How does a small protein hold on to a surface that mixes acidic side chains, which are comfortable in water, with exposed aromatic and other greasy groups? That is the problem posed by this site on a DUF4178 domain-containing protein from Planctomycetia. Every structure and outcome here is a computational prediction, and nothing comes from an assay.

Target sequence: MFDFLFRRGNPTNDWQRSAHLSLSASLDVPEFKGLPLGASFDRVSELGRDDAVEFGSHCYYDLGVAIERSNENSISGFTIVLLDEEGDKFQPYRGELLWQGEPLDYLQLTQENLAETLGEWYWIDTDEDESIIFYEFPSHEIQIELTLSGHIKRFLVYQEAMLADPQQWDSYGITKPWIND

Starting binder, a 72-residue miniprotein: MTEEERKKIRKKYRRLIRRPIQPKFFISVLKDNGFPNAKKMNLDDLVDEADDVFEELGMDDDDVEELYEKRR

Backbone model:
């Protein structure tokens, strides 16, 4: 019960949510609440205690966000949820979302207009349930989960690229826009 | 664990591996459990084989998450 919630040093255990919380995220810079990836995780304390931790990701269901905390207690990624078809836990994100310093009208964004808005992706991975679109930057990766009908479910931003090994690129027939050996 | 519950858990891991949390986690598990060439496996095979290992070891989802926390 609550002993499992010791959550072995979960820093959010005693955090209190700010009464004046305002959310903004930038996908391409990237930043959450003006904080770059690599910033101390403690700097998002205004979010309050998390609702759950799933594989290192601190979930804030009513805010529609999750923040990934590294082993070094830094912000290593974040997720913006627009639609949570599994579990119905996350409410849709209602904060500001930025691309190249400009507000994204993410409620109108779909797979159909995505490339015109965000540019060309390097890979789209489709299975029986969803598509995931991948954007690669020099220091981070953006994944966009979509329903098979092209509706965006989540934006995910991570410091670490999923397909770091060139042998895996060949298996999926992909070519990244830039590659450092 | 029922077969239906295991299918749901496997689907969860397929989602997690594609959201660059941990191809390396599944690779490390498989290398420790008789798959020295796990790095060459595609993502679905990594998940399927790793879940088979978890089942053989009697690990539920909480046990897998605990292992992840130790290895990340």

In the starting model, the binder's Lys11, Arg18, Arg19, Lys24 and Lys39 pair with target acids. Its Leu16, Ile21 and fourth helix gather around target Phe55, while its Leu43 rests on target Met162 and Tyr172. Each round alters the current lead, meaning the best design so far.

## Round 1: Pro23Arg

Q: Where does Pro23Arg, in the binder's second helix, land relative to the starting design?

A: Far above it, in the prediction. Proline packs against target Met162. Arginine keeps that contact and adds a hydrogen bond to target Tyr172, plausibly because it combines a long hydrocarbon stem with a polar tip.

The whole binder also shifts. Its Arg14 gains salt bridges to target Asp125 and Asp127, while its Arg18 and Arg19 each lose one, so the new hydrogen bond may be only part of the story. This variant becomes the current lead.

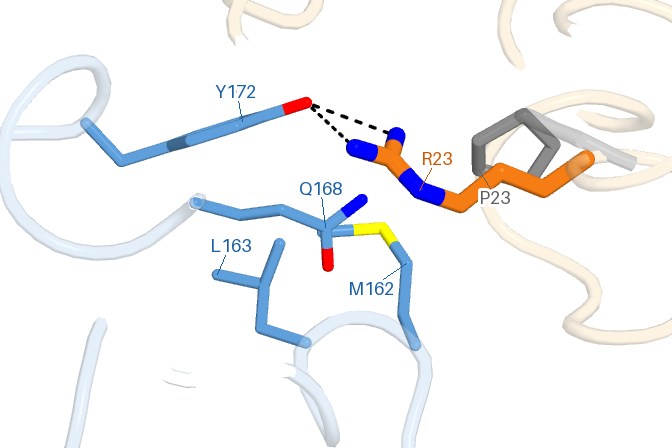
Pro23Arg beside target Met162, Leu163, Gln168 and Tyr172, with the old side chain gray, the new one orange and target residues blue. Here and below, any dashes link polar atoms that lie close in one sampled model; the discussion ignores those that don't recur across predictions.

## Round 2: Lys12Phe

Q: Up, down or flat: what does Lys12Phe in the first helix do to predicted binding?

A: Flat. Both side chains pack against target Phe55, and a ring seems to offer nothing beyond what lysine's stem supplies. Lys12 stays.

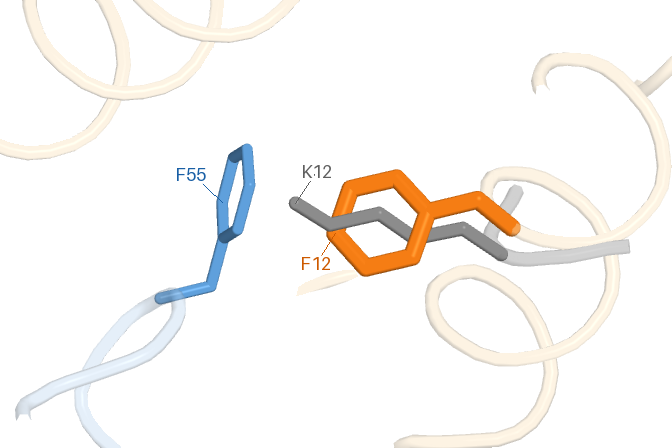
Lys12Phe beside target Phe55.

## Round 3: Asn42Pro

Q: Would Asn42Pro, in the loop before the third helix, be expected to bind more weakly or more strongly?

A: Probably neither. Asparagine lies against target Ser171 and Tyr172, whereas proline keeps only Ser171. The backbone of binder Met41 picks up a hydrogen bond to Tyr172, perhaps compensating. The lead is unchanged.

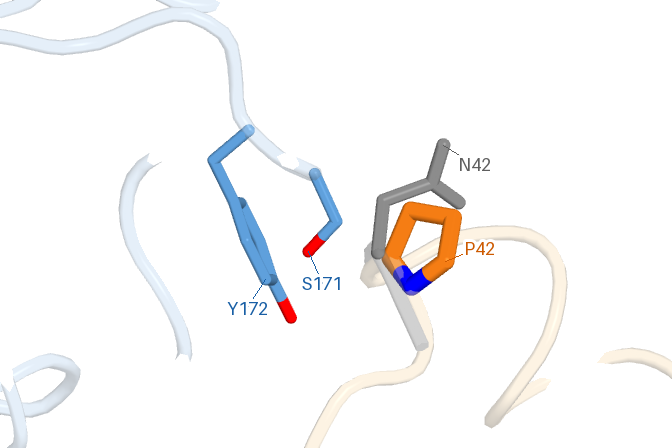
Asn42Pro with target Ser171 and Tyr172.

## Round 4: Glu66Gly

Q: Where does Glu66Gly, in the fourth helix, land against the current lead?

A: On par, as modelled. The glutamate has no lasting contact with the target and glycine only grazes target Phe6, so little changes at the interface. Glu66 remains.

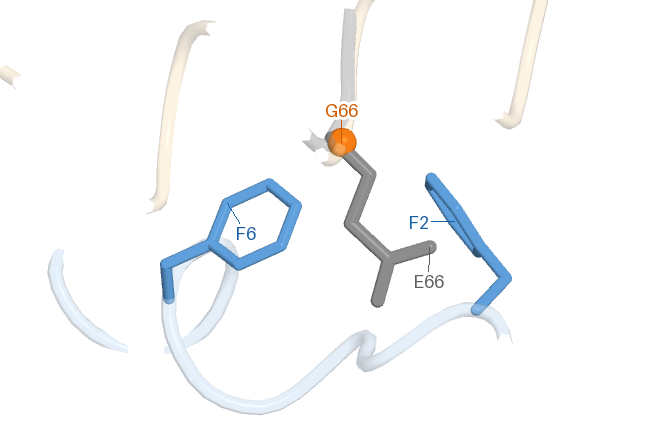
Glu66Gly near target Phe2 and Phe6.

## Round 5: Lys39Arg

Q: Does the loop substitution Lys39Arg send predicted binding up or down, or leave it flat?

A: Flat. Lysine forms a salt bridge with target Asp165 and a backbone hydrogen bond to target Gln168, while arginine merely brushes both. Keeping the charge does not keep the contacts, but they appear dispensable. The lead retains lysine.

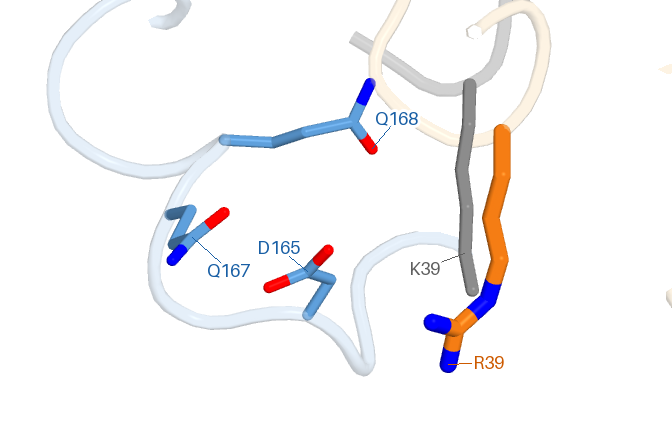
Lys39Arg with target Asp165, Gln167 and Gln168.

## Round 6: Glu65Leu

Q: Should we expect weaker or stronger binding from Glu65Leu in the fourth helix?

A: Weaker, most likely. Glutamate packs against target Phe6, Glu54 and Phe55, and hydrogen bonds to the backbone of Phe55. Leucine still touches both rings but loses Glu54 and cannot make that bond.

Binder Tyr68 takes up a bond to the same backbone, apparently without making good the loss. Even beside an aromatic ring, a polar group can be the better fit. The substitution is dropped.

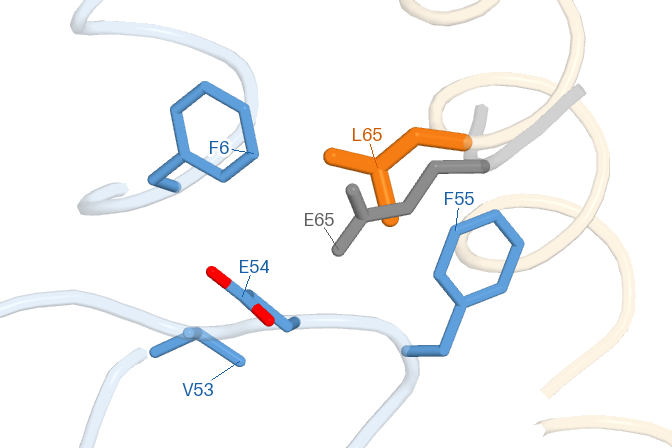
Glu65Leu among target Phe6, Val53, Glu54 and Phe55.

## Round 7: Ile21Lys

Q: Where does Ile21Lys, in the second helix, fall relative to the current lead?

A: Above it, by prediction. In the lead's pose, isoleucine only skims target Glu68 and Ser76. Lysine forms a salt bridge with target Glu160, so a charge probably suits these polar surroundings better than an underused greasy group.

Binder Arg19 also rearranges, trading a hydrogen bond to the target's Phe55 backbone for one to Tyr158 and approaching the positively charged target Arg154. Lys21 joins the lead.

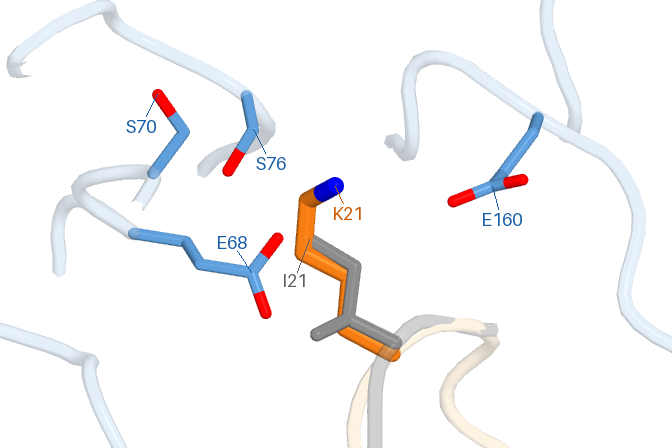
Ile21Lys with target Glu68, Ser70, Ser76 and Glu160.

## Round 8: Pro20Lys, Asn42Gly and Leu43Phe

Q: Up, down or flat for Pro20Lys in the second helix, Asn42Gly in the loop and Leu43Phe in the third helix together?

A: Sharply down, in the model. Proline nestles against target Tyr158, Glu160, Ala161 and Met162, and lysine keeps only Glu160 and Met162. Glycine gives up nearly all of asparagine's contact with target Ser171 and Tyr172. Phenylalanine reaches further than leucine, to target Trp123, Asp125 and Met162, but the position loses its backbone hydrogen bond to Tyr172.

Binder Lys21 and Lys24 also let go of Glu160. No single substitution can be blamed, and none is kept.

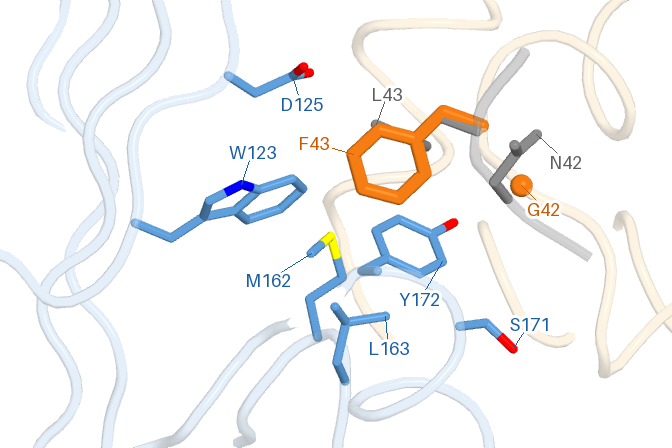
Leu43Phe and Asn42Gly with target Trp123, Asp125, Met162, Leu163, Ser171 and Tyr172.

## Round 9: Glu65Asp

Q: Is Glu65Asp, in the fourth helix, predicted to bind more weakly or more strongly?

A: Roughly equally. The shorter acid loses touch with target Glu54 but keeps both the packing on Phe55 and the hydrogen bond to its backbone. Set beside the leucine result, this suggests the bond matters more than side-chain length. The lead keeps Glu65 for now.

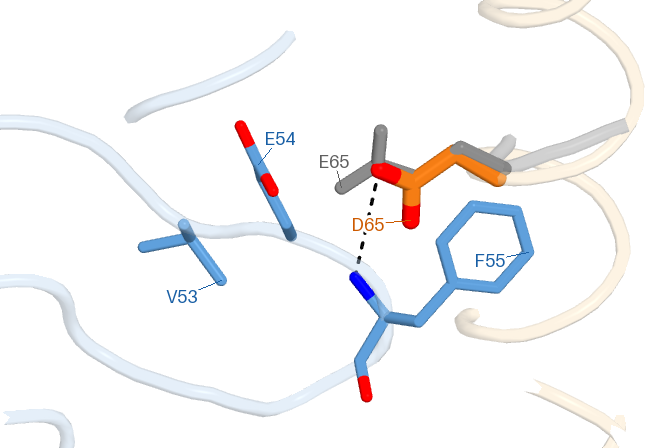
Glu65Asp beside target Val53, Glu54 and Phe55.

## Round 10: Lys11Glu, Lys24Pro and Asn42Gly

Q: Where does the combination of Lys11Glu in the first helix, Lys24Pro in the second and Asn42Gly in the loop land?

A: Far below the current lead, as computed. At binder position 11, a salt bridge to target Asp129 becomes a meeting of two negative charges. Proline at 24 loses the bridge to target Glu160 and may strain its helix. Glycine at 42 again makes only glancing contact with target Ser171 and Tyr172.

Asn42Gly appears in this setback and in round 8, which makes it a suspect, but neither isolates it. All three substitutions are discarded.

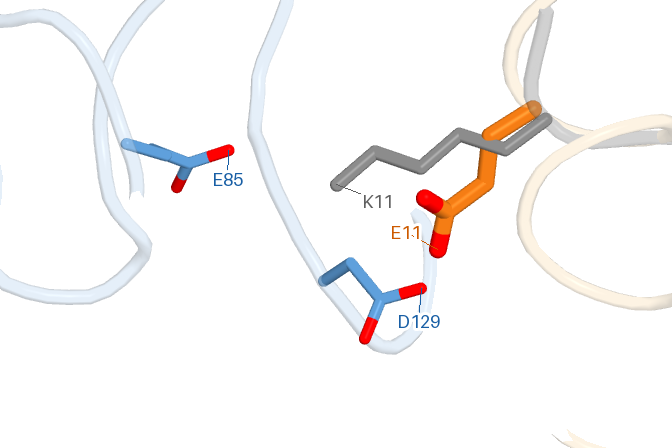
Lys11Glu near target Glu85 and Asp129.

## Round 11: Asp63Glu

Q: Up, down or flat: how does Asp63Glu in the fourth helix affect modelled binding?

A: Flat. Neither acid makes steady contact with the target, and the charge is the same. Asp63 stays.

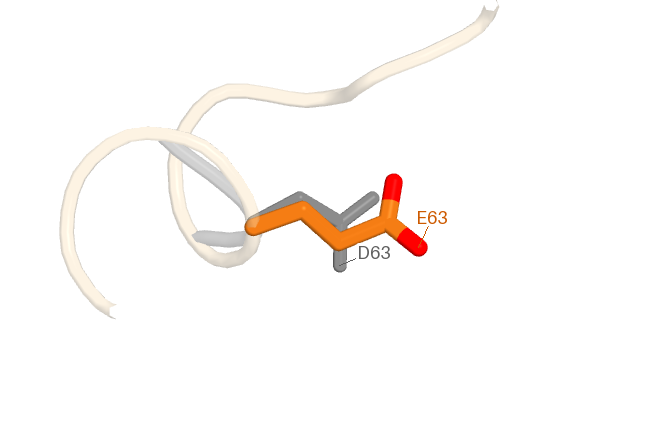
Asp63Glu, with no target residue close enough to be drawn.

## Round 12: Lys40Leu

Q: Would the loop substitution Lys40Leu be expected to weaken or strengthen binding?

A: Probably neither. The hydrogen bond to target Ser171 comes from the binder's backbone and survives the swap. Leucine adds packing on target Gln167, while binder Lys7 loses its salt bridge to target Glu128. The lead stands.

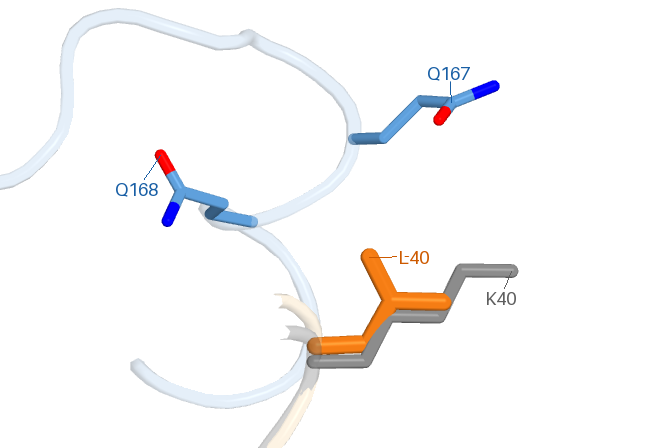
Lys40Leu beside target Gln167 and Gln168.

## Round 13: Arg19Gln, Asp61Ile and Glu65Asp

Q: Where does Arg19Gln, in the first loop, land when combined with Asp61Ile and Glu65Asp in the fourth helix?

A: Above the current lead, in the prediction. Glutamine preserves arginine's hydrogen bond and packing with target Tyr158 without placing a positive charge near target Arg154. Isoleucine packs against target Phe55, which Asp61 hardly reaches. Asp65 keeps the bond to the Phe55 backbone, and elsewhere binder Arg15 gains a salt bridge to target Glu145.

Glu65Asp alone made no clear difference, so the gain probably involves reduced repulsion at 19, better packing at 61, or both. All three are carried forward.

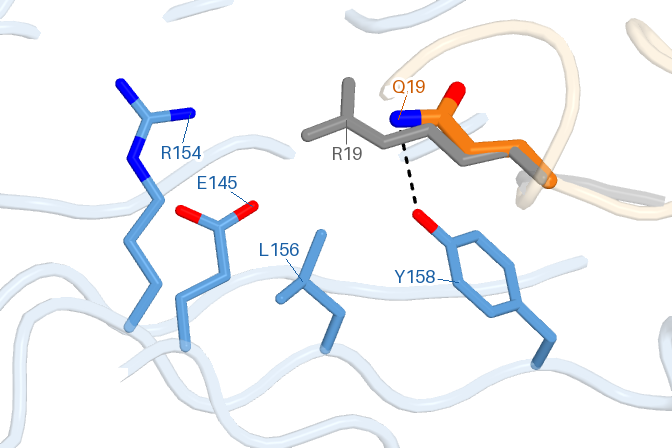
Arg19Gln with target Glu145, Arg154, Leu156 and Tyr158.

## Round 14: Glu69Asn

Q: Does Glu69Asn, in the fourth helix, move predicted binding up, down or not at all?

A: It stays about flat. Glutamate hydrogen bonds to the backbone of target Gly56, which the shorter asparagine only brushes. New contacts between binder Arg72 and target Asn71 may offset that. The binder keeps Glu69.

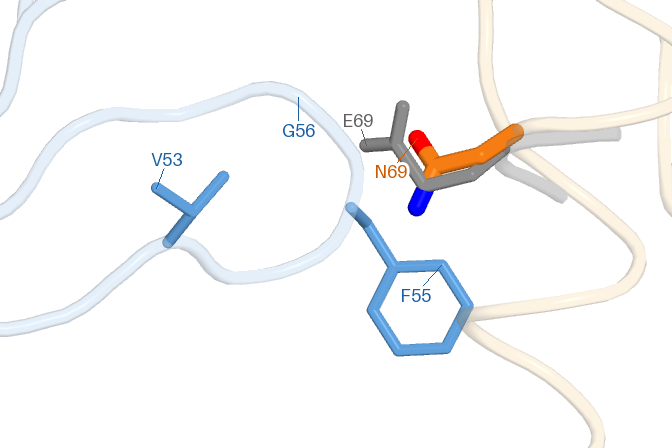
Glu69Asn near target Val53, Phe55 and Gly56.

## Round 15: Met41Trp

Q: Is weaker or stronger binding expected from the loop substitution Met41Trp?

A: Neither, most likely. Methionine grazes target Ser171 and Tyr172. With tryptophan, the binder's backbone hydrogen bonds to Tyr172, but the large ring finds no steady packing on the target. Met41 remains.

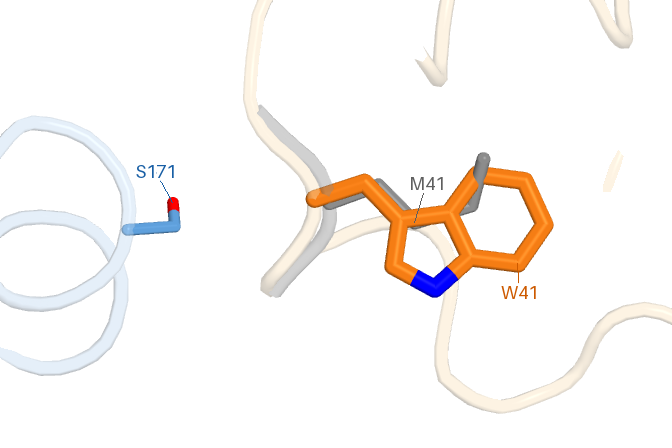
Met41Trp beside target Ser171.

## Round 16: Arg14His

Q: Where does Arg14His, in the first helix, sit relative to the current lead?

A: On par, as computed. Arginine bridges to target Asp125 and Asp127, whereas histidine only skims Asp125 and Ile132. The contacts do not really explain why losing both bridges costs so little, though water-exposed ion pairs often contribute modestly. Arg14 stays.

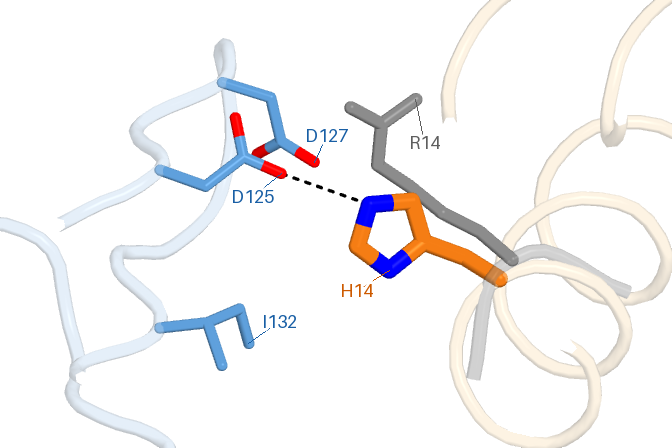
Arg14His with target Asp125, Asp127 and Ile132.

## Round 17: Lys24Phe

Q: Up, down or flat: what is predicted for Lys24Phe in the second helix?

A: Flat. The salt bridge to target Glu160 disappears, and phenylalanine finds no stable target partner. Losing this bridge is therefore unlikely to explain round 10 by itself. The lead keeps Lys24.

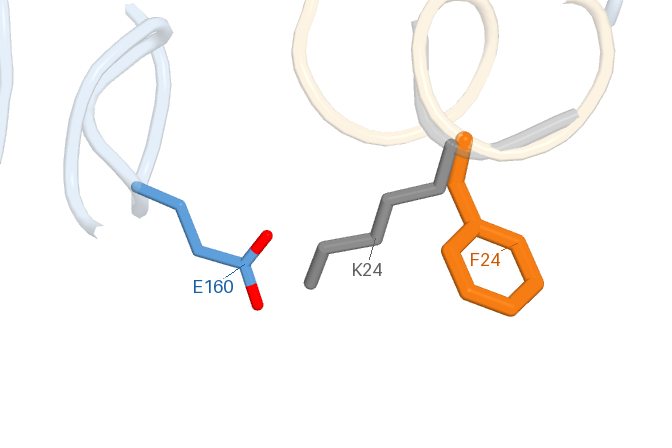
Lys24Phe near target Glu160.

## What this target wants

The best design is the lead from round 13, carrying Arg19Gln, Ile21Lys, Pro23Arg, Asp61Ile and Glu65Asp. It is predicted to bind far better than the start, with a confidently modelled interface.

Final binder: MTEEERKKIRKKYRRLIRQPKQRKFFISVLKDNGFPNAKKMNLDDLVDEADDVFEELGMDIDDVDELYEKRR

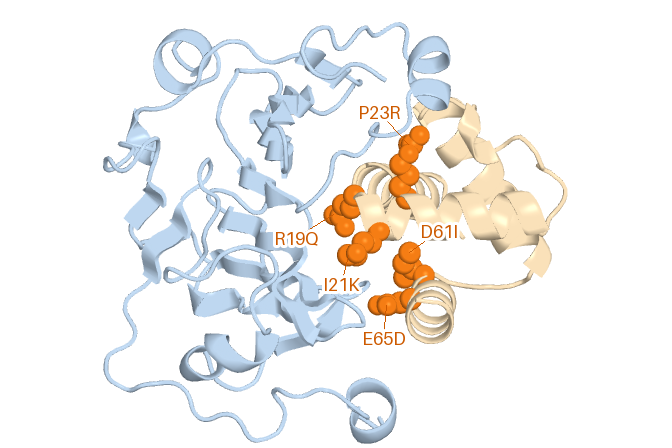
The whole final complex, with the target pale blue, the binder pale orange and the side chains that differ from the start as orange spheres.

The predictions most clearly favor arginine at binder position 23, packing on target Met162 and hydrogen bonding to Tyr172. Nearby, the binder's Pro20 rests on target Tyr158, Glu160 and Ala161, and its Asn42 and Leu43 lie against Tyr172. Lysine is favored over isoleucine at 21, although in the final model it packs on target Ser76 and no longer bridges to Glu160.

Around target Phe55, the models favor nonpolar packing from binder positions 16, 61, 64 and 68, plus an acid of either length at 65 to bond to the backbone. A neutral polar side chain seems to suit binder position 19, between target Tyr158 and Arg154, though the support for Gln19 and Ile61 is shared. Positive side chains along the first helix complement the target's acids, yet individual salt bridges from binder positions 14, 24 and 39 appear expendable.

The predictions argue against leucine at binder position 65 and find no benefit in added aromatics at 12, 24 or 41. More tentatively, since they appear only in combinations, they caution against an acid at 11, lysine at 20, proline at 24, glycine at 42 and phenylalanine at 43.